The target was 50S ribosomal protein L22, from unclassified Mycoplasmatales.

Target sequence: MESIIIKSSQIAISPQKLNLVAEIVRSTKEKGLYHSLKILSFLPKKGGRILFKLLQGVTKSLEKQKIENVYLRKIEINQGKVQKNIMYRAKGRADKIRKRYSLVKLYLTYA

Starting nanobody, numbered sequentially along the chain: QVQLQESGGGLVQPGGSLRLSCAASGTDKLSFFMGWYRQAPGKERELVASIDVYDDTDYAESVEGRFTISRDNVKNTLYLQMNSLKPEDTAMYYCRDYYRNSWGQGTQVTVSS

Here is the predicted structure of the unmutated complex.
Amino acid sequence: MESIIIKSSQIAISPQKLNLVAEIVRSTKEKGLYHSLKILSFLPKKGGRILFKLLQGVTKSLEKQKIENVYLRKIEINQGKVQKNIMYRAKGRADKIRKRYSLVKLYLTYA
Amino acid sequence: QVQLQESGGGLVQPGGSLRLSCAASGTDKLSFFMGWYRQAPGKERELVASIDVYDDTDYAESVEGRFTISRDNVKNTLYLQMNSLKPEDTAMYYCRDYYRNSWGQGTQVTVSS
Repeated sequence: MESIIIKSSQIAISPQKLNLVAEIVRSTKEKGLYHSLKILSFLPKKGGRILFKLLQGVTKSLEKQKIENVYLRKIEINQGKVQKNIMYRAKGRADKIRKRYSLVKLYLTYA
Repeated sequence: QVQLQESGGGLVQPGGSLRLSCAASGTDKLSFFMGWYRQAPGKERELVASIDVYDDTDYAESVEGRFTISRDNVKNTLYLQMNSLKPEDTAMYYCRDYYRNSWGQGTQVTVSS
């Protein structure tokens, strides 16, 4: 059994929001990567499209393997960078806006 | 086994247009993640365009603005509209179903002055 680990760059979504979507995928991982992609494609959430696109990129790299033989075994979501921005509002007020990023690791195996 | 069948290739002058089609044989549907690749003699096969379930498209830099990938769900057919063709576009063009990792046998496009 061969395994592959894919690491993402910084993804512009909070880990909390992304992890909610990841839990849906974790509950169905035993049905294979194609099933995981199908479920993600029907989710109306930003995290759904983000994870779909990440896994889609993996399928483009799998030239020698059929997607139905590939299983997504684990999804790790960790906090990435936190970007602080200043937004000027009316009447001279300034607010700090924090933008949180996520780091994703995908663990895949071939059946 | 289900086969992908490309059509619409041919000989065309520079600046001309062609539309390629890709259909699955029998009653099988094209998957929700499809692409077009091409291979010129002596070169590696390269991605030309892809389209996913969100209708998000990705294009090779060399064809962006000239080629358009699209899908007709009623006809179960993938298309590649090729405009402003150049001699560099001469290649065998292949349809790919990413989730089944299936390829068609290809259709030849030749652009010559």

Every structure and outcome here came from computational prediction, and none was tested in the laboratory.

## Design 1

We began by mutating the nanobody's Tyr54 to Val, in CDR2, and Tyr98 to Asp, in CDR3. The design ranked worse than the starting sequence, which remained our baseline. Neither molecule could be placed reliably on the target, so we had no contacts to compare.

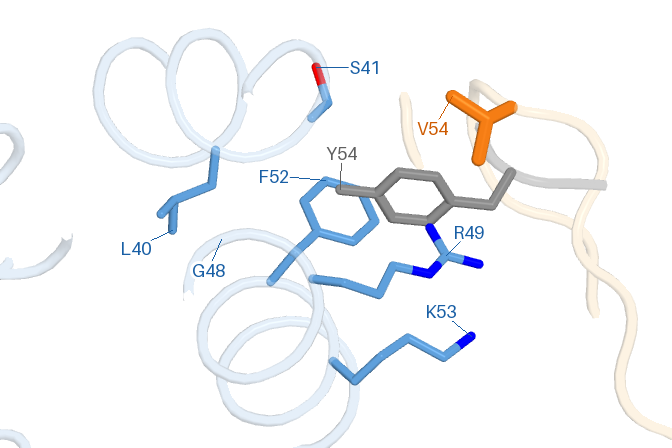
Tyr54 to Val near target Arg49 and Phe52, with the old side chain in gray, the new one in orange and target residues in blue. Dashes in these pictures mark polar contacts in a single prediction; the description keeps to bonds found in a majority of the models.

## Design 2

Next came Phe33 to Trp in CDR1 and Asp52 to Glu in CDR2. Predicted binding was reduced. Both mutations enlarged a side chain while keeping its character, and the docking stayed uncertain.

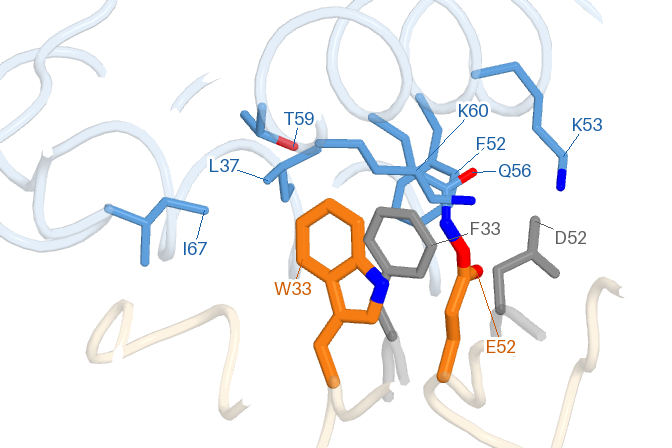
Phe33 to Trp and Asp52 to Glu, with target Lys53, Gln56 and Thr59.

## Design 3

Phe33 to Trp, now paired with Tyr54 to Asn, was predicted to be harmful. One aromatic ring system grew and another gave way to a small amide, but no dependable interface emerged.

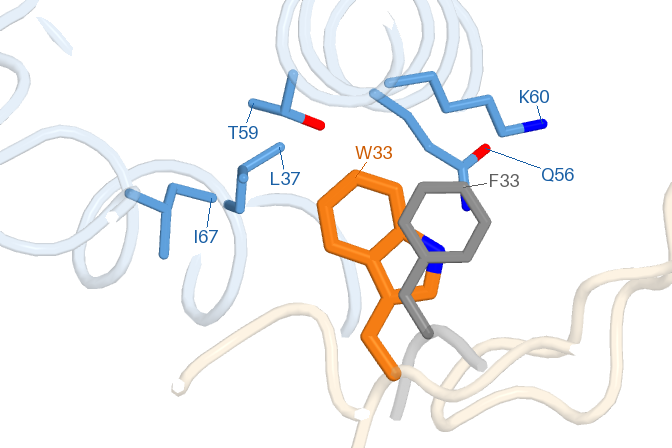
Phe33 to Trp beside target Gln56, Thr59 and Lys60.

## Design 4

With Phe32 to Lys in CDR1 and Asp56 to Trp in CDR2, the nanobody was predicted to bind worse. Its position remained unresolved. Adding a positive charge and removing a negative one may have suited this lysine-rich target poorly.

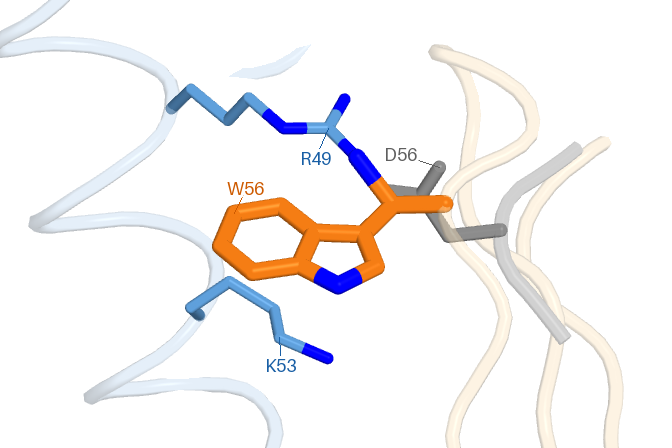
Asp56 to Trp near target Arg49 and Lys53.

## Design 5

Val53 to Ile in CDR2 and Tyr98 to Arg were predicted to be tolerated, ranking about level with the baseline. This time we could see contacts. Ile53 rested against target Ser41. Arg98 lay along target Glu63 and Ile67, formed a salt bridge with that glutamate, and hydrogen-bonded to the target backbone at Leu62, Glu63 and Gln65. That plausible chemistry brought no clear gain, so neither mutation was kept.

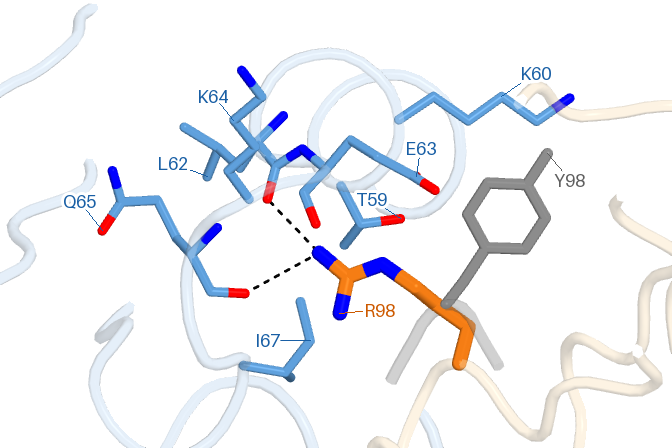
Tyr98 to Arg among target Leu62, Glu63, Gln65 and Ile67.

## Design 6

Ser50 to Gly and Tyr54 to Asp, both in CDR2, ranked worse. Glycine adds flexibility and aspartate replaces a broad ring with a charge, but without a trustworthy complex we could not say which mattered.

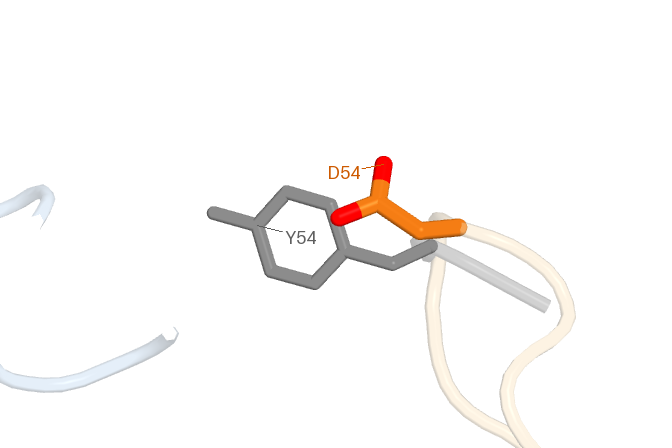
Tyr54 to Asp, with the old binder overlaid on the new pose and no target residue close enough to draw.

## Design 7

Mutating Val53 to Tyr and Tyr54 to Leu reduced predicted binding. Moving the aromatic ring one place along CDR2 left the nanobody without a settled position.

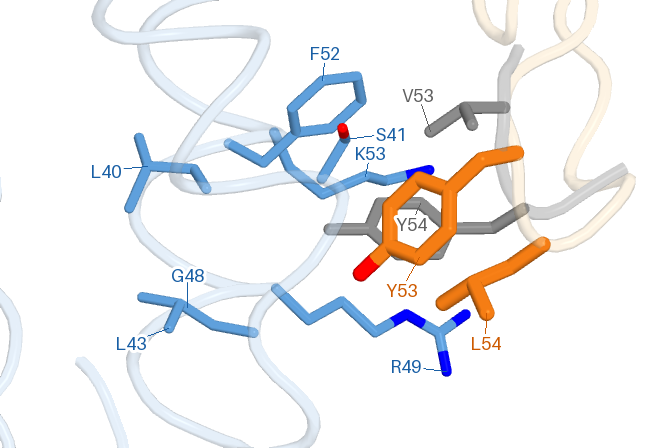
Val53 to Tyr and Tyr54 to Leu near target Ser41, Arg49 and Phe52.

## Design 8

In CDR3, Tyr99 to Ile with Asn101 to Tyr was predicted to be damaging. Again a ring was removed in one place and added nearby, and the structure was too uncertain to explain the result.

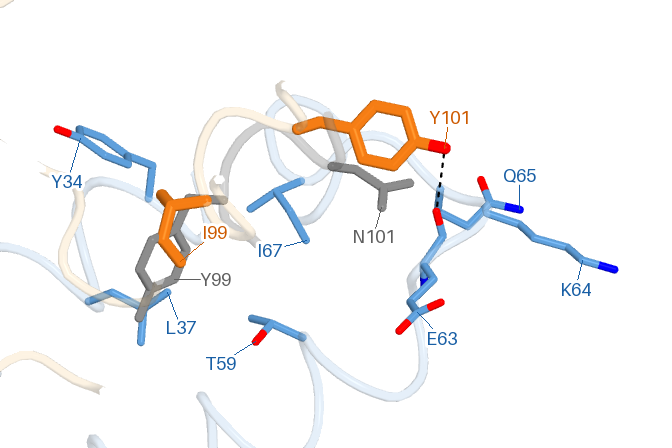
Tyr99 to Ile and Asn101 to Tyr, with target Tyr34, Leu37 and Ile67.

## Design 9

Asp52 to Ile, together with Tyr99 to Ile, was predicted to bind worse. The more hydrophobic loops found no convincing site, and the starting sequence was still the baseline.

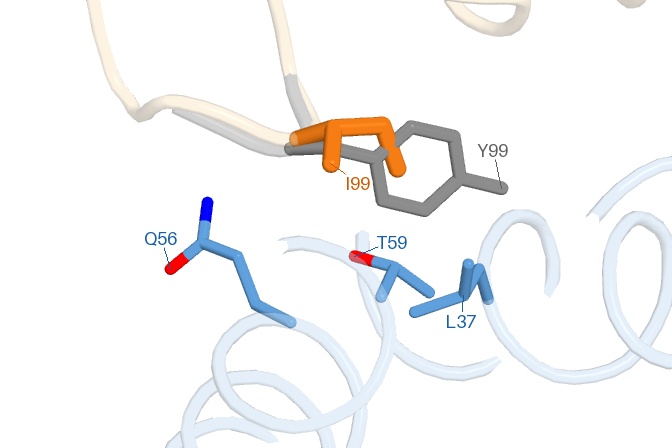
Tyr99 to Ile near target Leu37, Gln56 and Thr59, with the old binder overlaid on the new pose.

## Design 10

We then came to Phe32 to Leu and Tyr99 to Ala. Predicted binding was greatly improved, and this became the baseline. Where the docking had been uncertain, Leu32 now nestled among target Tyr34, Leu37, Lys38 and Phe52, while Ala99 touched the same tyrosine.

Leucine suited this helical patch of rings and aliphatic chains, which included the nonpolar stem of the lysine. Smaller side chains may have let the loops seat themselves, though we could not divide the credit between the mutations.

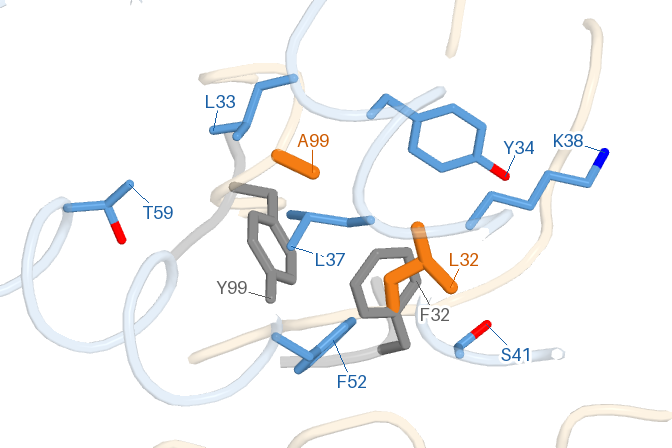
Phe32 to Leu and Tyr99 to Ala against target Tyr34, Leu37, Lys38 and Phe52.

## Design 11

On that background, Tyr54 to Phe and Tyr98 to Ile ranked worse. Phe54 kept the tyrosine's contacts with target Arg49 and Phe52 and added Ser41. Ile98 leaned on target Thr59, where Tyr98 had only grazed Thr59, Lys60 and Glu63.

The cost may have been in CDR1. The nanobody's Asp28 and the backbone of its Leu30 both lost their hydrogen bonds to target Tyr34.

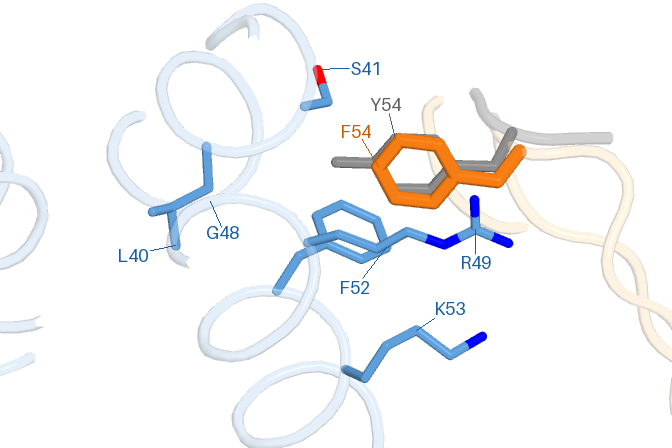
Tyr54 to Phe beside target Ser41, Arg49 and Phe52.

## Design 12

Tyr54 to Phe with Ala99 to Phe was predicted to be harmful. Phe54 still met target Arg49 and Phe52, and also reached Lys53. Phe99 traded the alanine's contact with target Tyr34 for Leu37, Lys38 and Phe52.

The nanobody shifted, bringing its Phe33 to target Phe52 and its Asn101 to target Tyr34. However, its Asp28 lost both the hydrogen bond to that tyrosine and a salt bridge to target Lys38, which perhaps outweighed the new packing.

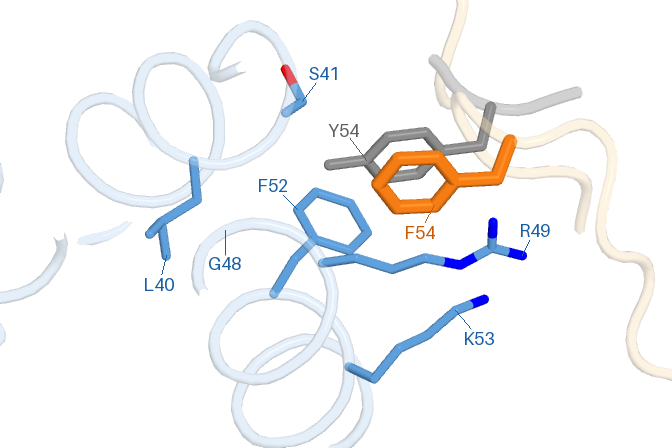
Tyr54 to Phe with target Arg49, Phe52 and Lys53.

## Design 13

For Leu32 to Tyr and Phe33 to Tyr, predicted binding was sharply reduced. Leu32 had occupied the patch around target Leu37, and Phe33 had lain against target Gln56 and Lys60. With the tyrosines, the complex was no longer well defined. Crowding at position 32 or the cost of burying hydroxyl groups could have been responsible.

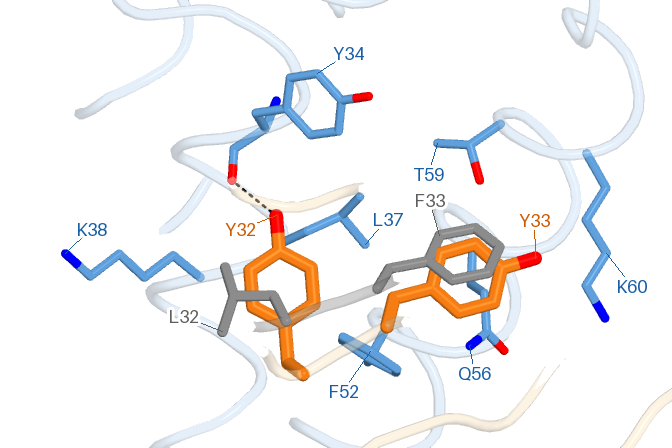
Leu32 to Tyr and Phe33 to Tyr near target Leu37, Phe52, Gln56 and Lys60.

## Design 14

Tyr98 to Ile with Ala99 to Phe was predicted to be advantageous and became the baseline. Ile98 made no lasting contact, but the tyrosine had contributed little. Whereas Ala99 had reached only target Tyr34, Phe99 spanned Tyr34, Leu37, Phe52, Gln56, Thr59 and Ile67, a largely nonpolar surface suited to a ring. The nanobody's Phe33 moved from target Lys60 to Thr59. Its Asp28 let go of target Tyr34 but kept the salt bridge to Lys38.

Each mutation had ranked worse alongside Tyr54 to Phe. That cast suspicion on losing the tyrosine, although its contacts showed no clear role for the hydroxyl.

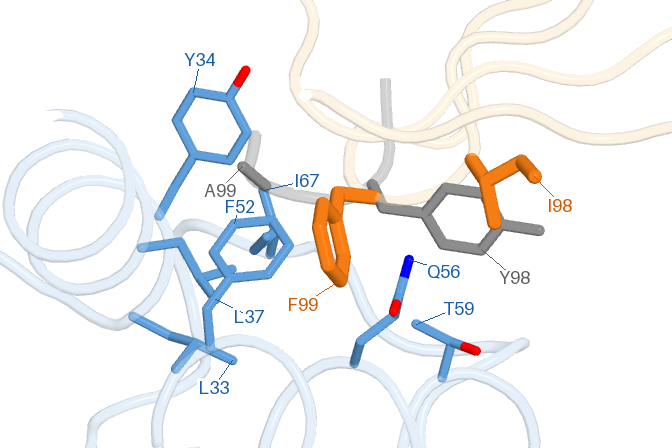
Ala99 to Phe and Tyr98 to Ile, with target Tyr34, Leu37, Phe52 and Ile67.

## Design 15

After Leu30 to Met in CDR1 and Tyr54 to Arg, the design ranked far worse. Leu30 had sat against target Lys38 and Phe42, and Tyr54 against target Arg49 and Phe52. Now the nanobody could not be docked with confidence. Repulsion from target Arg49 was one possible cause, but the more flexible methionine may also have contributed.

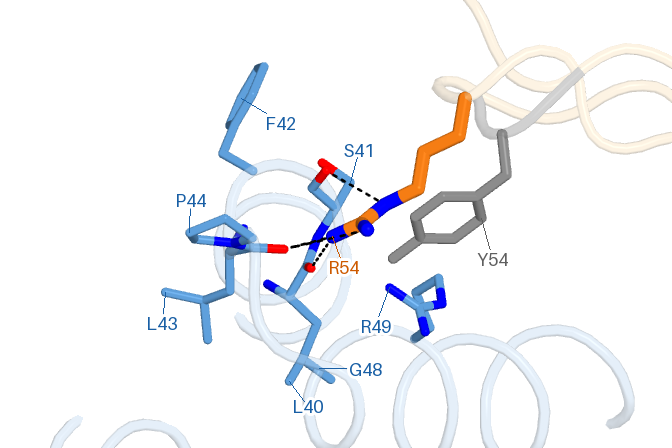
Tyr54 to Arg near target Ser41, Phe42 and Arg49.

## Design 16

Asp28 to Arg and Phe99 to Leu were predicted to be highly damaging. The charge reversal removed the salt bridge to target Lys38, and Arg28 found no stable partner. Leu99 reached only target Leu37 and Lys38, far less than the ring had covered. The nanobody's Leu30 lost target Tyr34 and Phe42, and its Phe33 lost target Thr59. A new salt bridge from its Arg96 to target Glu63 apparently could not compensate.

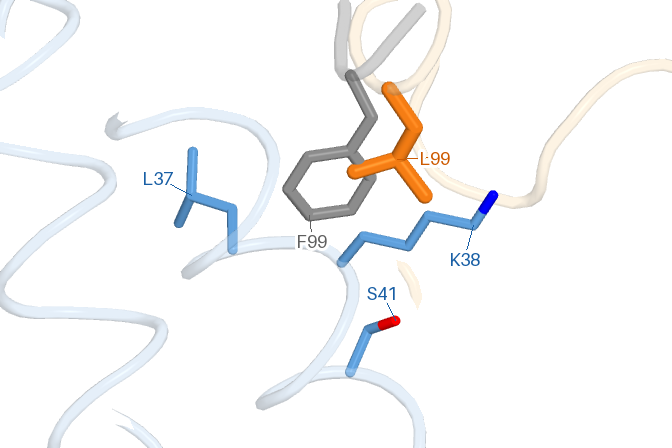
Phe99 to Leu near target Leu37, Lys38 and Ser41, with the old binder overlaid on the new pose.

## What the predictions favored

Design 14 was the best overall, carrying Phe32 to Leu, Tyr98 to Ile and Tyr99 to Phe. It ranked far better than the start, with a moderately confident predicted interface.

Its sequence: QVQLQESGGGLVQPGGSLRLSCAASGTDKLSLFMGWYRQAPGKERELVASIDVYDDTDYAESVEGRFTISRDNVKNTLYLQMNSLKPEDTAMYYCRDIFRNSWGQGTQVTVSS

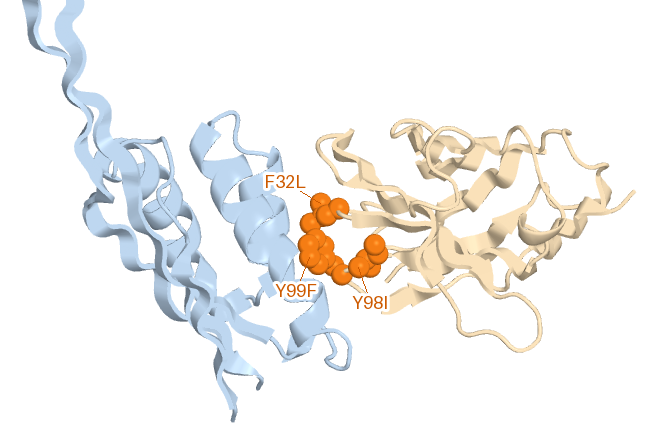
The whole final complex, with the target in pale blue, the binder in pale orange and side chains differing from the start as orange spheres.

The predictions favored a hydrophobic center, with the nanobody's Leu32 and Phe99 covering target Tyr34, Leu37 and Phe52. Around it, Leu30 met target Phe42, Phe33 met target Gln56 and Thr59, Val53 met target Ser41, and Tyr54 met target Arg49 and Phe52. The backbone of Leu30 and the nanobody's Arg100 hydrogen-bonded to target Tyr34.

They also favored acidic residues facing the target's positive charges: Asp28 opposite Lys38, Asp52 opposite Lys53, and Asp56 opposite Arg49 and Lys53. Position 98 needed no steady contact.

Because mutations came in pairs, the cautions were inferences. The predictions argued against removing those aspartates, replacing Tyr54, putting a bulky ring at position 32, or shrinking Phe99 once it was seated.